Single replacements in a minibinder against an antitoxin domain

The target is an antitoxin Xre/MbcA/ParS-like toxin-binding domain-containing protein: MQKLYDRLGLPKAHYRMHQAVLAGLPVTLAADLAHELGLPRTQVARWVGTSFRHAVMSVRAGEVFCRLVETLDVLLVLHEGDLDGALRWLTSPVLTLASDRPIDLLATEPGRRAVLQVIHALDHGLPV

The starting binder has 84 residues: MSEEQRRLEREIQELIRRIARELEEGREPSSEALEEAARKIEEYLSKYDPETLNRIKERYRERNPNIPVSSYRFLKRLLLEYGF

A model of the two together, with the target as the first chain:
Amino acid sequence: MQKLYDRLGLPKAHYRMHQAVLAGLPVTLAADLAHELGLPRTQVARWVGTSFRHAVMSVRAGEVFCRLVETLDVLLVLHEGDLDGALRWLTSPVLTLASDRPIDLLATEPGRRAVLQVIHALDHGLPV
Amino acid sequence: MSEEQRRLEREIQELIRRIARELEEGREPSSEALEEAARKIEEYLSKYDPETLNRIKERYRERNPNIPVSSYRFLKRLLLEYGF
Repeated sequence: MQKLYDRLGLPKAHYRMHQAVLAGLPVTLAADLAHELGLPRTQVARWVGTSFRHAVMSVRAGEVFCRLVETLDVLLVLHEGDLDGALRWLTSPVLTLASDRPIDLLATEPGRRAVLQVIHALDHGLPV
Repeated sequence: MSEEQRRLEREIQELIRRIARELEEGREPSSEALEEAARKIEEYLSKYDPETLNRIKERYRERNPNIPVSSYRFLKRLLLEYGF
């Protein structure tokens, strides 16, 4: 399965992605992501904290966008390509995250680390 | 809800909270802890919501036709649906 990251055409080098975020990611990337997820574009814009009235995302919104794409790629591996299952998990309260929704934790980098820690524990705690 | 059902639900919640405490402390939960939680969820569903368990099994078989339902991949599925 090709990663969402690659399908969206994002730079592979982390320092290049950092530069792109500082320059302002095009808001059309949020629309492209919504298309890949089968979701309304306004829903993805709300998750990221941006609006299609603007040409580019703020730095803060661009950071959330990156966390979202990277987390979804990890979730799709864990969910064996089940996009609906991955999206349900992302948007539902999770007991191992104090009943927070993982999508809300992506607002910060420590929140993303907590989400990935839970995913990693499940992915590596039980063999195939 | 019966007393037995409430007991099983509390046991599942306690297992998940123990796992959550290990994660909060930066530790990896053991395979044994994860397996215990998943098998307890399976027991709970078999007794109190077998339709849901069957639906999860059917989705699992559909995606994994050559892998047994009792594999660790199925246990991951149970945890994702009901605990994690």

The site on the target combines a largely nonpolar surface, including Leu78, Leu95, Ala121, Leu122 and the loop from Gly125 to Val128, with the charged side chains of Glu80, Asp82, Arg88 and Asp123. All structures and effects on binding described here are computed predictions, not laboratory measurements. Each candidate makes one replacement in the running best, which at first is the starting binder.

Consider L80Y, in the binder's fourth helix, where Leu80 rests against the target's Leu78, His79 and Leu122. Does it raise, lower or preserve predicted binding? It lowers it greatly. The binder can no longer be placed on the target with confidence, so the tyrosine's contacts are unknown. A plausible inference is that its ring and hydroxyl do not fit a space that suits leucine.

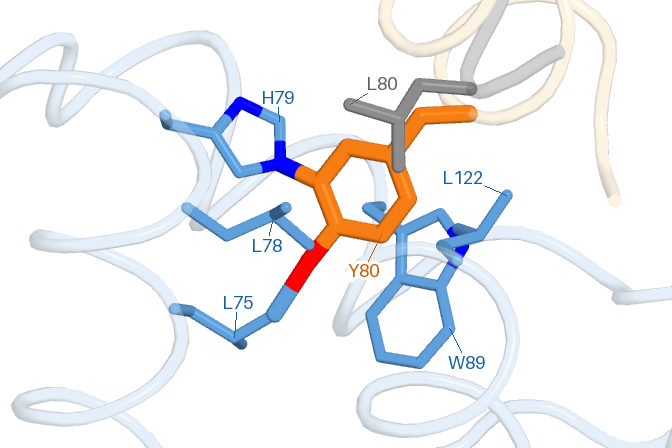
L80Y near the target's Leu78, His79 and Leu122, with the old side chain gray, the new one orange and target residues blue. In every panel, a dashed line is a polar contact in that particular model; some don't hold up in repeat predictions, and the text doesn't count them.

Arg63, in the binder's third helix, lies against the target's Asp82 and forms a salt bridge with it. What does R63E do to the modelled strength of the complex? It weakens it severely. Glu63 brings its negative charge close to that of Asp82, and repulsion between the two is the likely cause.

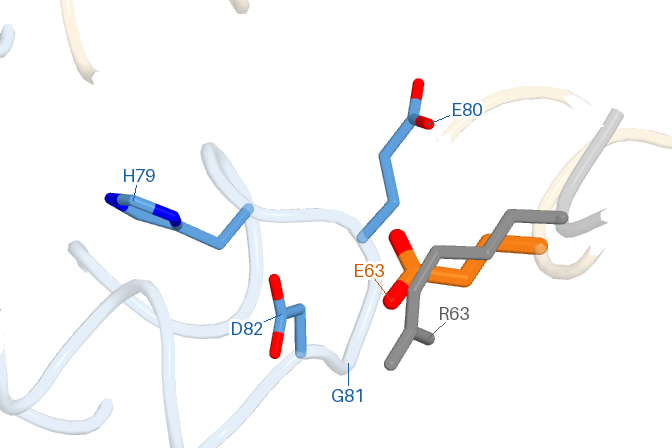
R63E beside the target's His79, Glu80 and Asp82.

The binder's loop residue Glu28 only grazes the target's His120 and Ala121. Does E28M compromise predicted binding relative to the running best? No, it is an improvement, and it is carried forward. Met28 settles against both residues and the target's His124. Its flexible, nonpolar chain probably covers this helix surface better than a carboxylate that prefers water, enough to outweigh contacts lost elsewhere with the target's Glu80, Thr96 and Gly125.

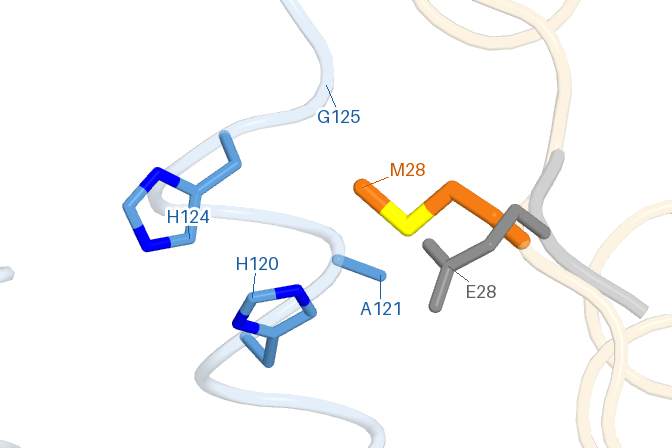
E28M beside the target's His120, Ala121 and His124.

Arg59, in the binder's third helix, sits near another positive charge, the target's Arg88. Does R59W improve complementarity at the interface? No, predicted binding worsens. Trp59 removes the like-charge pairing and leans on the target's Asp82, while the binder's Met28 loses the target's His124. A bulky ring may be a poor neighbor for a carboxylate, so relieving an apparent repulsion need not pay.

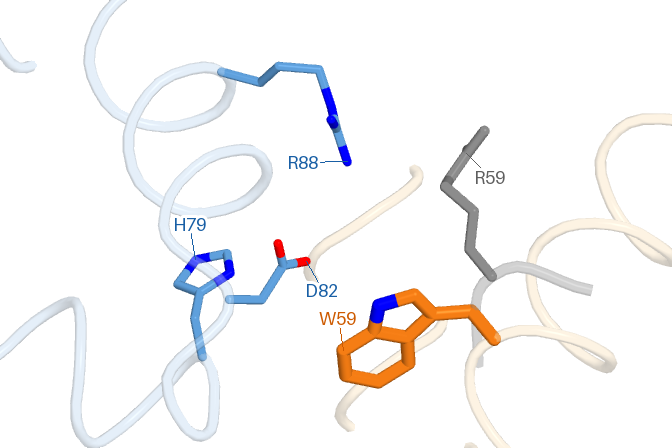
R59W beside the target's His79, Asp82 and Arg88.

Arg73, in the binder's fourth helix, forms a salt bridge with the target's Glu80. How does the R73A candidate compare with the running best in predicted affinity? It falls short. Ala73 makes no lasting contact with the target. The binder's Lys76 and Arg77 gain hydrogen bonds to the target backbone, but these apparently cannot make up for the missing charge pair and the packing lost elsewhere.

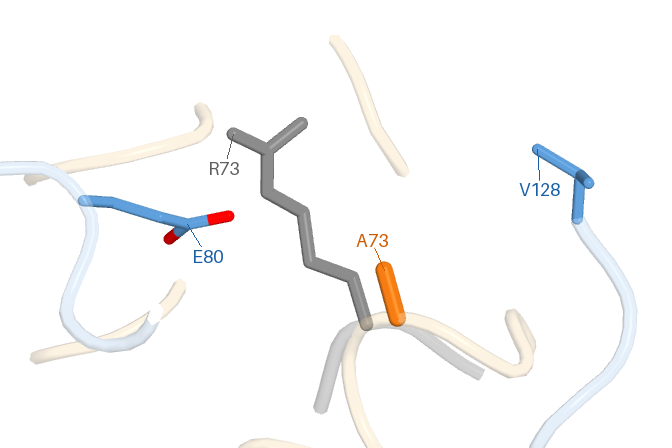
R73A with the target's Glu80 and Val128.

One turn along that helix, the binder's Lys76 pairs with the target's Asp123. Is the binder worse after K76R? No, it is predicted to bind better, and Arg76 joins Met28 in the running best. The arginine keeps the salt bridge, adds another to the target's Glu80, hydrogen bonds to the backbone of Asp123 and lies against the target's Leu78 and Leu122. Its broad guanidinium group likely serves several partners more easily than lysine's single amine can.

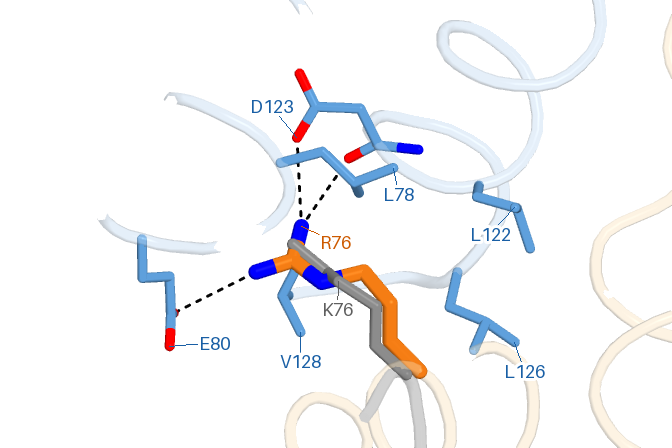
K76R among the target's Leu78, Glu80, Leu122 and Asp123.

Consider Y72P, in the binder's fourth helix, where Tyr72 lies across the target's Leu126, Pro127 and Val128. Does it raise, lower or preserve computed binding? It lowers it. Of those partners, Pro72 keeps only Pro127. Reduced coverage of the target loop is the probable cost, and proline may also strain the helix.

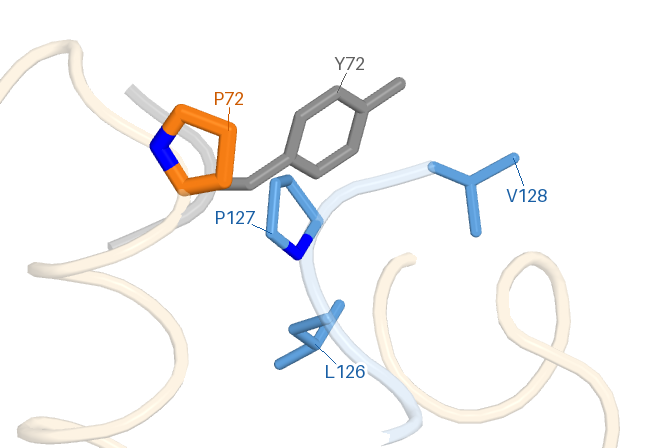
Y72P beside the target's Leu126, Pro127 and Val128.

The binder's terminal Phe84 nestles against the target's Thr96 and Leu122, and its backbone hydrogen bonds to the target's Trp89 and Thr96. What does F84W do to the predicted strength of the complex? It weakens it greatly. Trp84 loses the bond to Trp89, although it adds contact with the target's Val118 and Ala121 and a hydrogen bond to the Val118 backbone. Meanwhile the binder's Arg76 loses its bridge to the target's Glu80. The larger ring may shift the whole binder, making its local gains misleading.

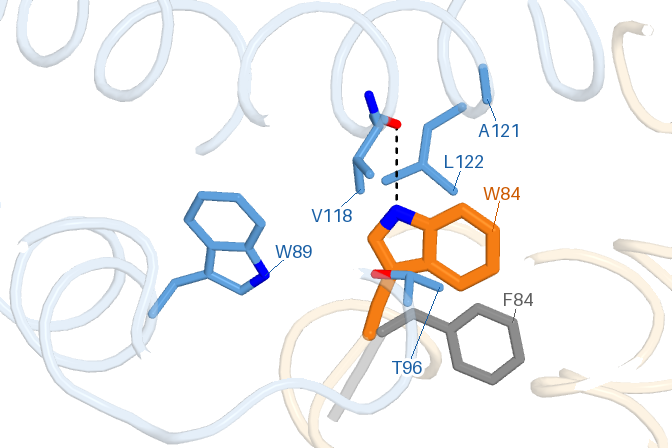
F84W among the target's Trp89, Thr96, Val118, Ala121 and Leu122.

Y72V puts a short, branched side chain where the binder's tyrosine spans the target's Leu126 to Val128. Does it compromise predicted binding relative to the running best? Yes, it does. Val72 reaches only Leu126, which suggests that nonpolar character is insufficient here without the length to cover the loop.

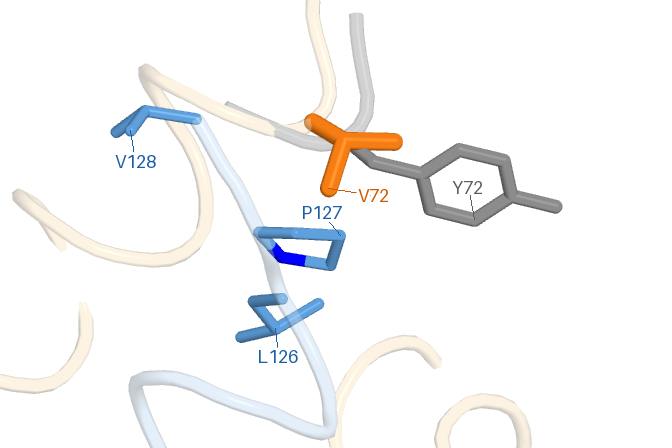
Y72V beside the target's Leu126, Pro127 and Val128.

Arg27, in a binder loop, just brushes the target's Gln117. Does R27G improve the fit at the interface? No, modelled binding is essentially unchanged, and Arg27 stays. Gly27 has the same marginal contact, so the arginine side chain probably contributes little.

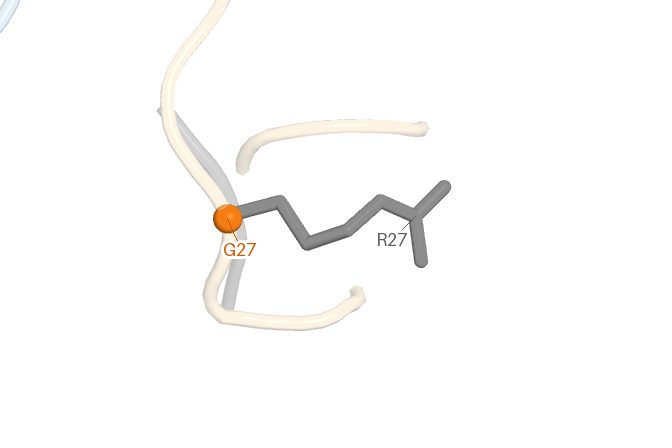
R27G, with no target residue near enough to be drawn.

Glu35, in the binder's second helix, makes only glancing contact with the target's Leu126. How does the E35L candidate compare with the running best in expected affinity? It matches it closely and is not kept. Leu35 does rest on Leu126, and the binder's Ser31 regains a hydrogen bond to the backbone of the target's Gly125. The contacts do not explain why these gains bring no benefit.

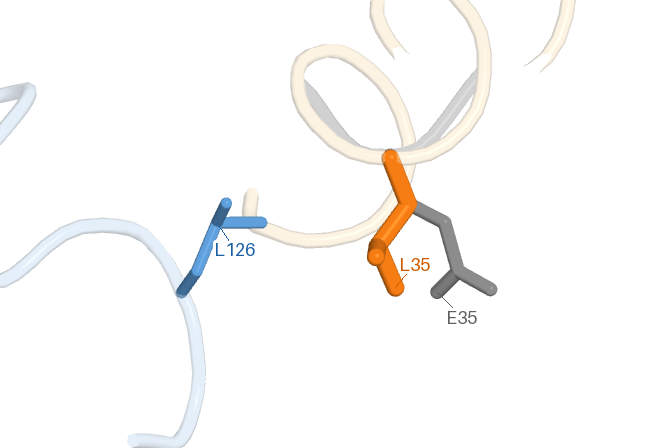
E35L beside the target's Leu126.

Leu75, in the binder's fourth helix, also skims the target's Leu126. Is the binder worse after L75Y? Yes, it is predicted to bind less well. Tyr75 engages Leu126 no more than leucine does, and the neighboring Arg76 gains other contacts but gives up its bridge to the target's Glu80. The added bulk may disturb the way this helix sits.

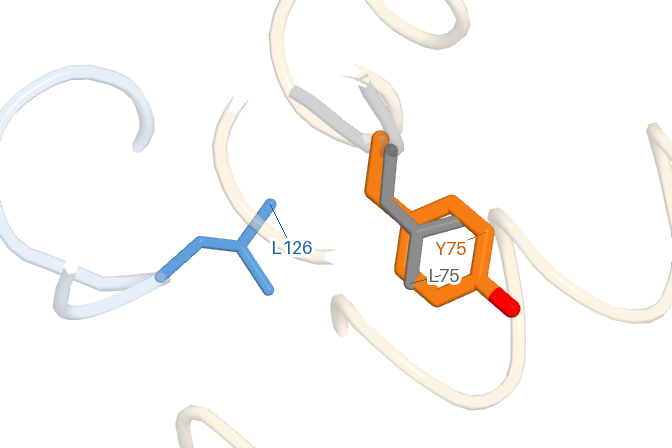
L75Y near the target's Leu126.

Consider L23S, in the binder's first helix, where Leu23 presses on the target's Thr96 and Gln117 and hydrogen bonds to Gln117 through its backbone. Does it raise, lower or preserve predicted binding? It lowers it sharply. Ser23 hardly reaches either residue, and the hydrogen bond is gone. The leucine's bulk likely both fills this part of the interface and holds the backbone in position to bond.

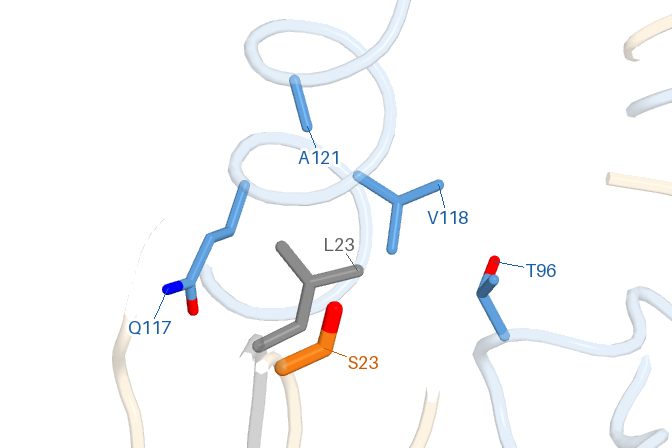
L23S beside the target's Thr96, Gln117, Val118 and Ala121.

Ile19, a turn earlier in the same binder helix, has only faint contact with the target's Thr96. What does I19Q do to the computed strength of the complex? It weakens it. Gln19 finds no stable partner on the target, and the binder's Leu23 slips off Thr96. The isoleucine may therefore act indirectly, by supporting its neighbor.

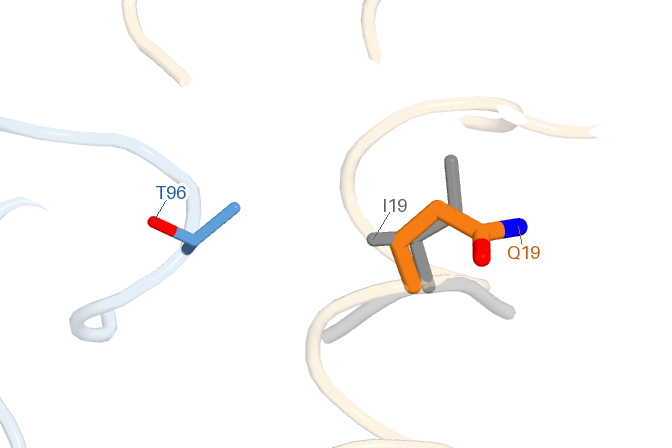
I19Q near the target's Thr96.

Y72G removes the binder side chain that covers the target's Leu126, Pro127 and Val128. Does it compromise modelled binding relative to the running best? Yes, it does. Gly72 scarcely meets Leu126 and Pro127, and new contacts elsewhere along the helix do not compensate. Lost packing is again the likely reason, perhaps compounded by glycine's tendency to loosen helices.

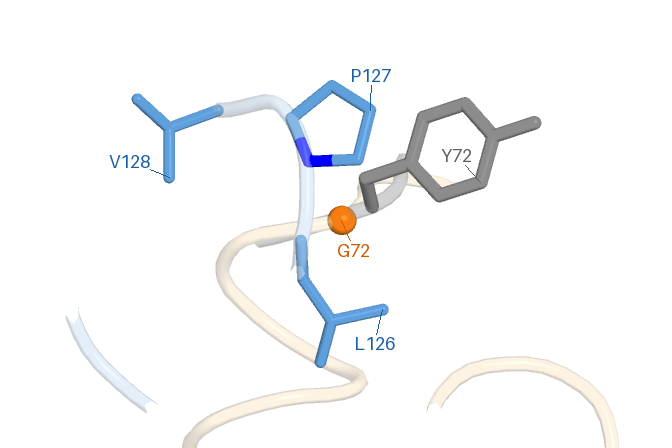
Y72G beside the target's Leu126, Pro127 and Val128.

Y72F keeps the binder's ring at that same stretch of target loop and removes only the hydroxyl. Does it improve complementarity? No, predicted binding worsens. Phe72 holds the target's Leu126 and Pro127 but misses Val128. Proline, valine and glycine all lose that contact too, which suggests that tyrosine's full reach matters, even though no hydrogen bond from its hydroxyl to the target is seen.

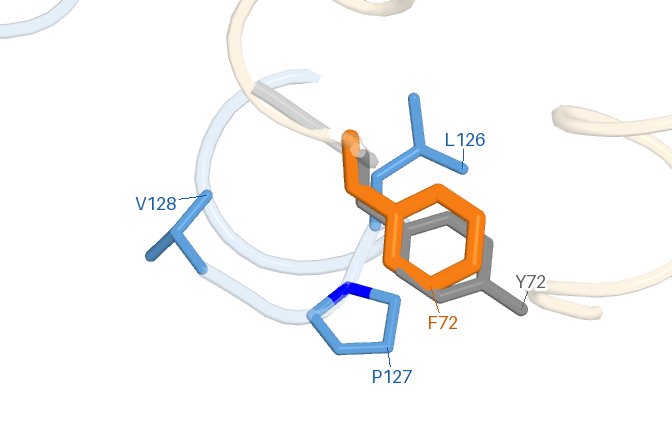
Y72F beside the target's Leu126, Pro127 and Val128.

In the running best, the binder's Arg63 still lies against the target's Asp82, though without its original salt bridge. How does the R63I candidate compare in predicted affinity? It outperforms the running best and takes its place. Ile63 fits against the target's Glu80 and Asp82, while the binder's Arg77 gains salt bridges to both and a hydrogen bond to the backbone of the target's His79. A compact, neutral residue may leave room for Arg77 to engage the acids, without the repulsion that glutamate brings here.

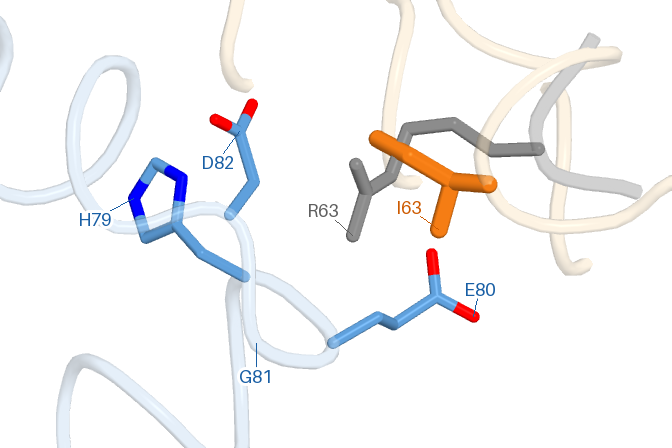
R63I beside the target's His79, Glu80 and Asp82.

Gln13, in the binder's first helix, has no consistent contact with the target. Is the binder worse after Q13M? No, it is expected to bind about the same, and Gln13 stays. Met13 finds no regular partner either, so the position probably lies outside the working interface.

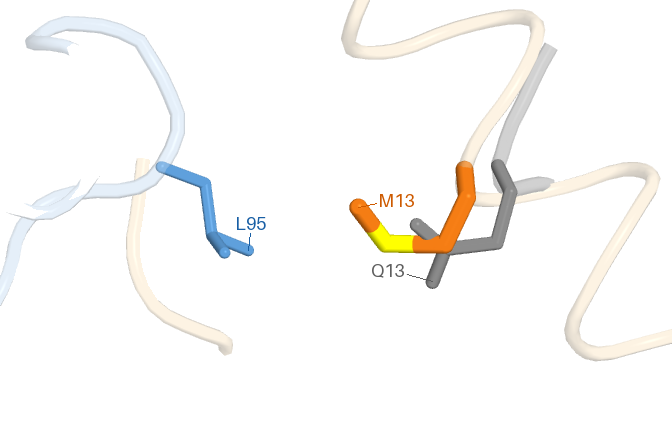
Q13M with the target's Leu95.

Consider L34S, in the binder's second helix, where Leu34 sits against the target's Gly125 and Leu126. Does it raise, lower or preserve predicted binding? It lowers it greatly. Ser34 retains only Leu126. Farther away, the binder's Leu23 loses its hydrogen bond to the target's Gln117, and the binder's Arg77 its bridge to the target's Glu80. The leucine seems to help seat the whole binder, which a small polar residue may be unable to do.

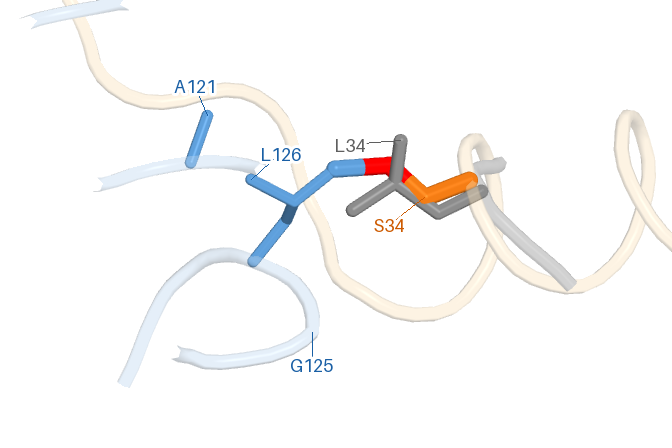
L34S beside the target's Ala121, Gly125 and Leu126.

The overall best design carries E28M, K76R and R63I. Its interface is modelled with confidence, and it is predicted to bind far better than the starting binder.

Its sequence is: MSEEQRRLEREIQELIRRIARELEEGRMPSSEALEEAARKIEEYLSKYDPETLNRIKERYREINPNIPVSSYRFLRRLLLEYGF

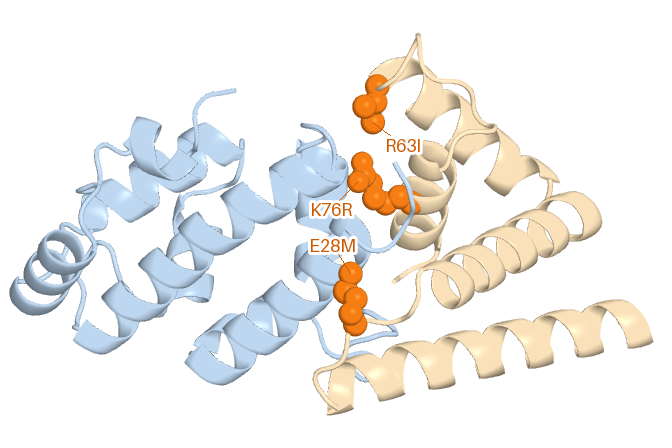
The final complex, with the target pale blue, the binder pale orange and the side chains that differ from the start as orange spheres.

For this target, the predictions favor nonpolar anchors of well-matched size: leucine at binder positions 23, 34 and 80, and phenylalanine at 84. They also favor methionine at 28, against the target's His120, Ala121 and His124. Tyrosine is preferred at 72 over every alternative tried, although in the final complex it rests only on the target's Pro127. Facing the target's acidic Glu80, Asp82 and Asp123, the favored arrangement has arginines at binder positions 73, 76 and 77, with a neutral isoleucine nearby at 63.

The predictions most strongly disfavor an acid at binder position 63, serine at 23 or 34, and larger aromatic side chains at 80 or 84. They also count against alanine at 73, bulky rings at 59 or 75, and glutamine in place of the binder's Ile19, while the replacements tried at 13, 27 and 35 make little difference. Added contacts alone do not signal stronger predicted binding, so each replacement is best judged by what happens across the whole interface.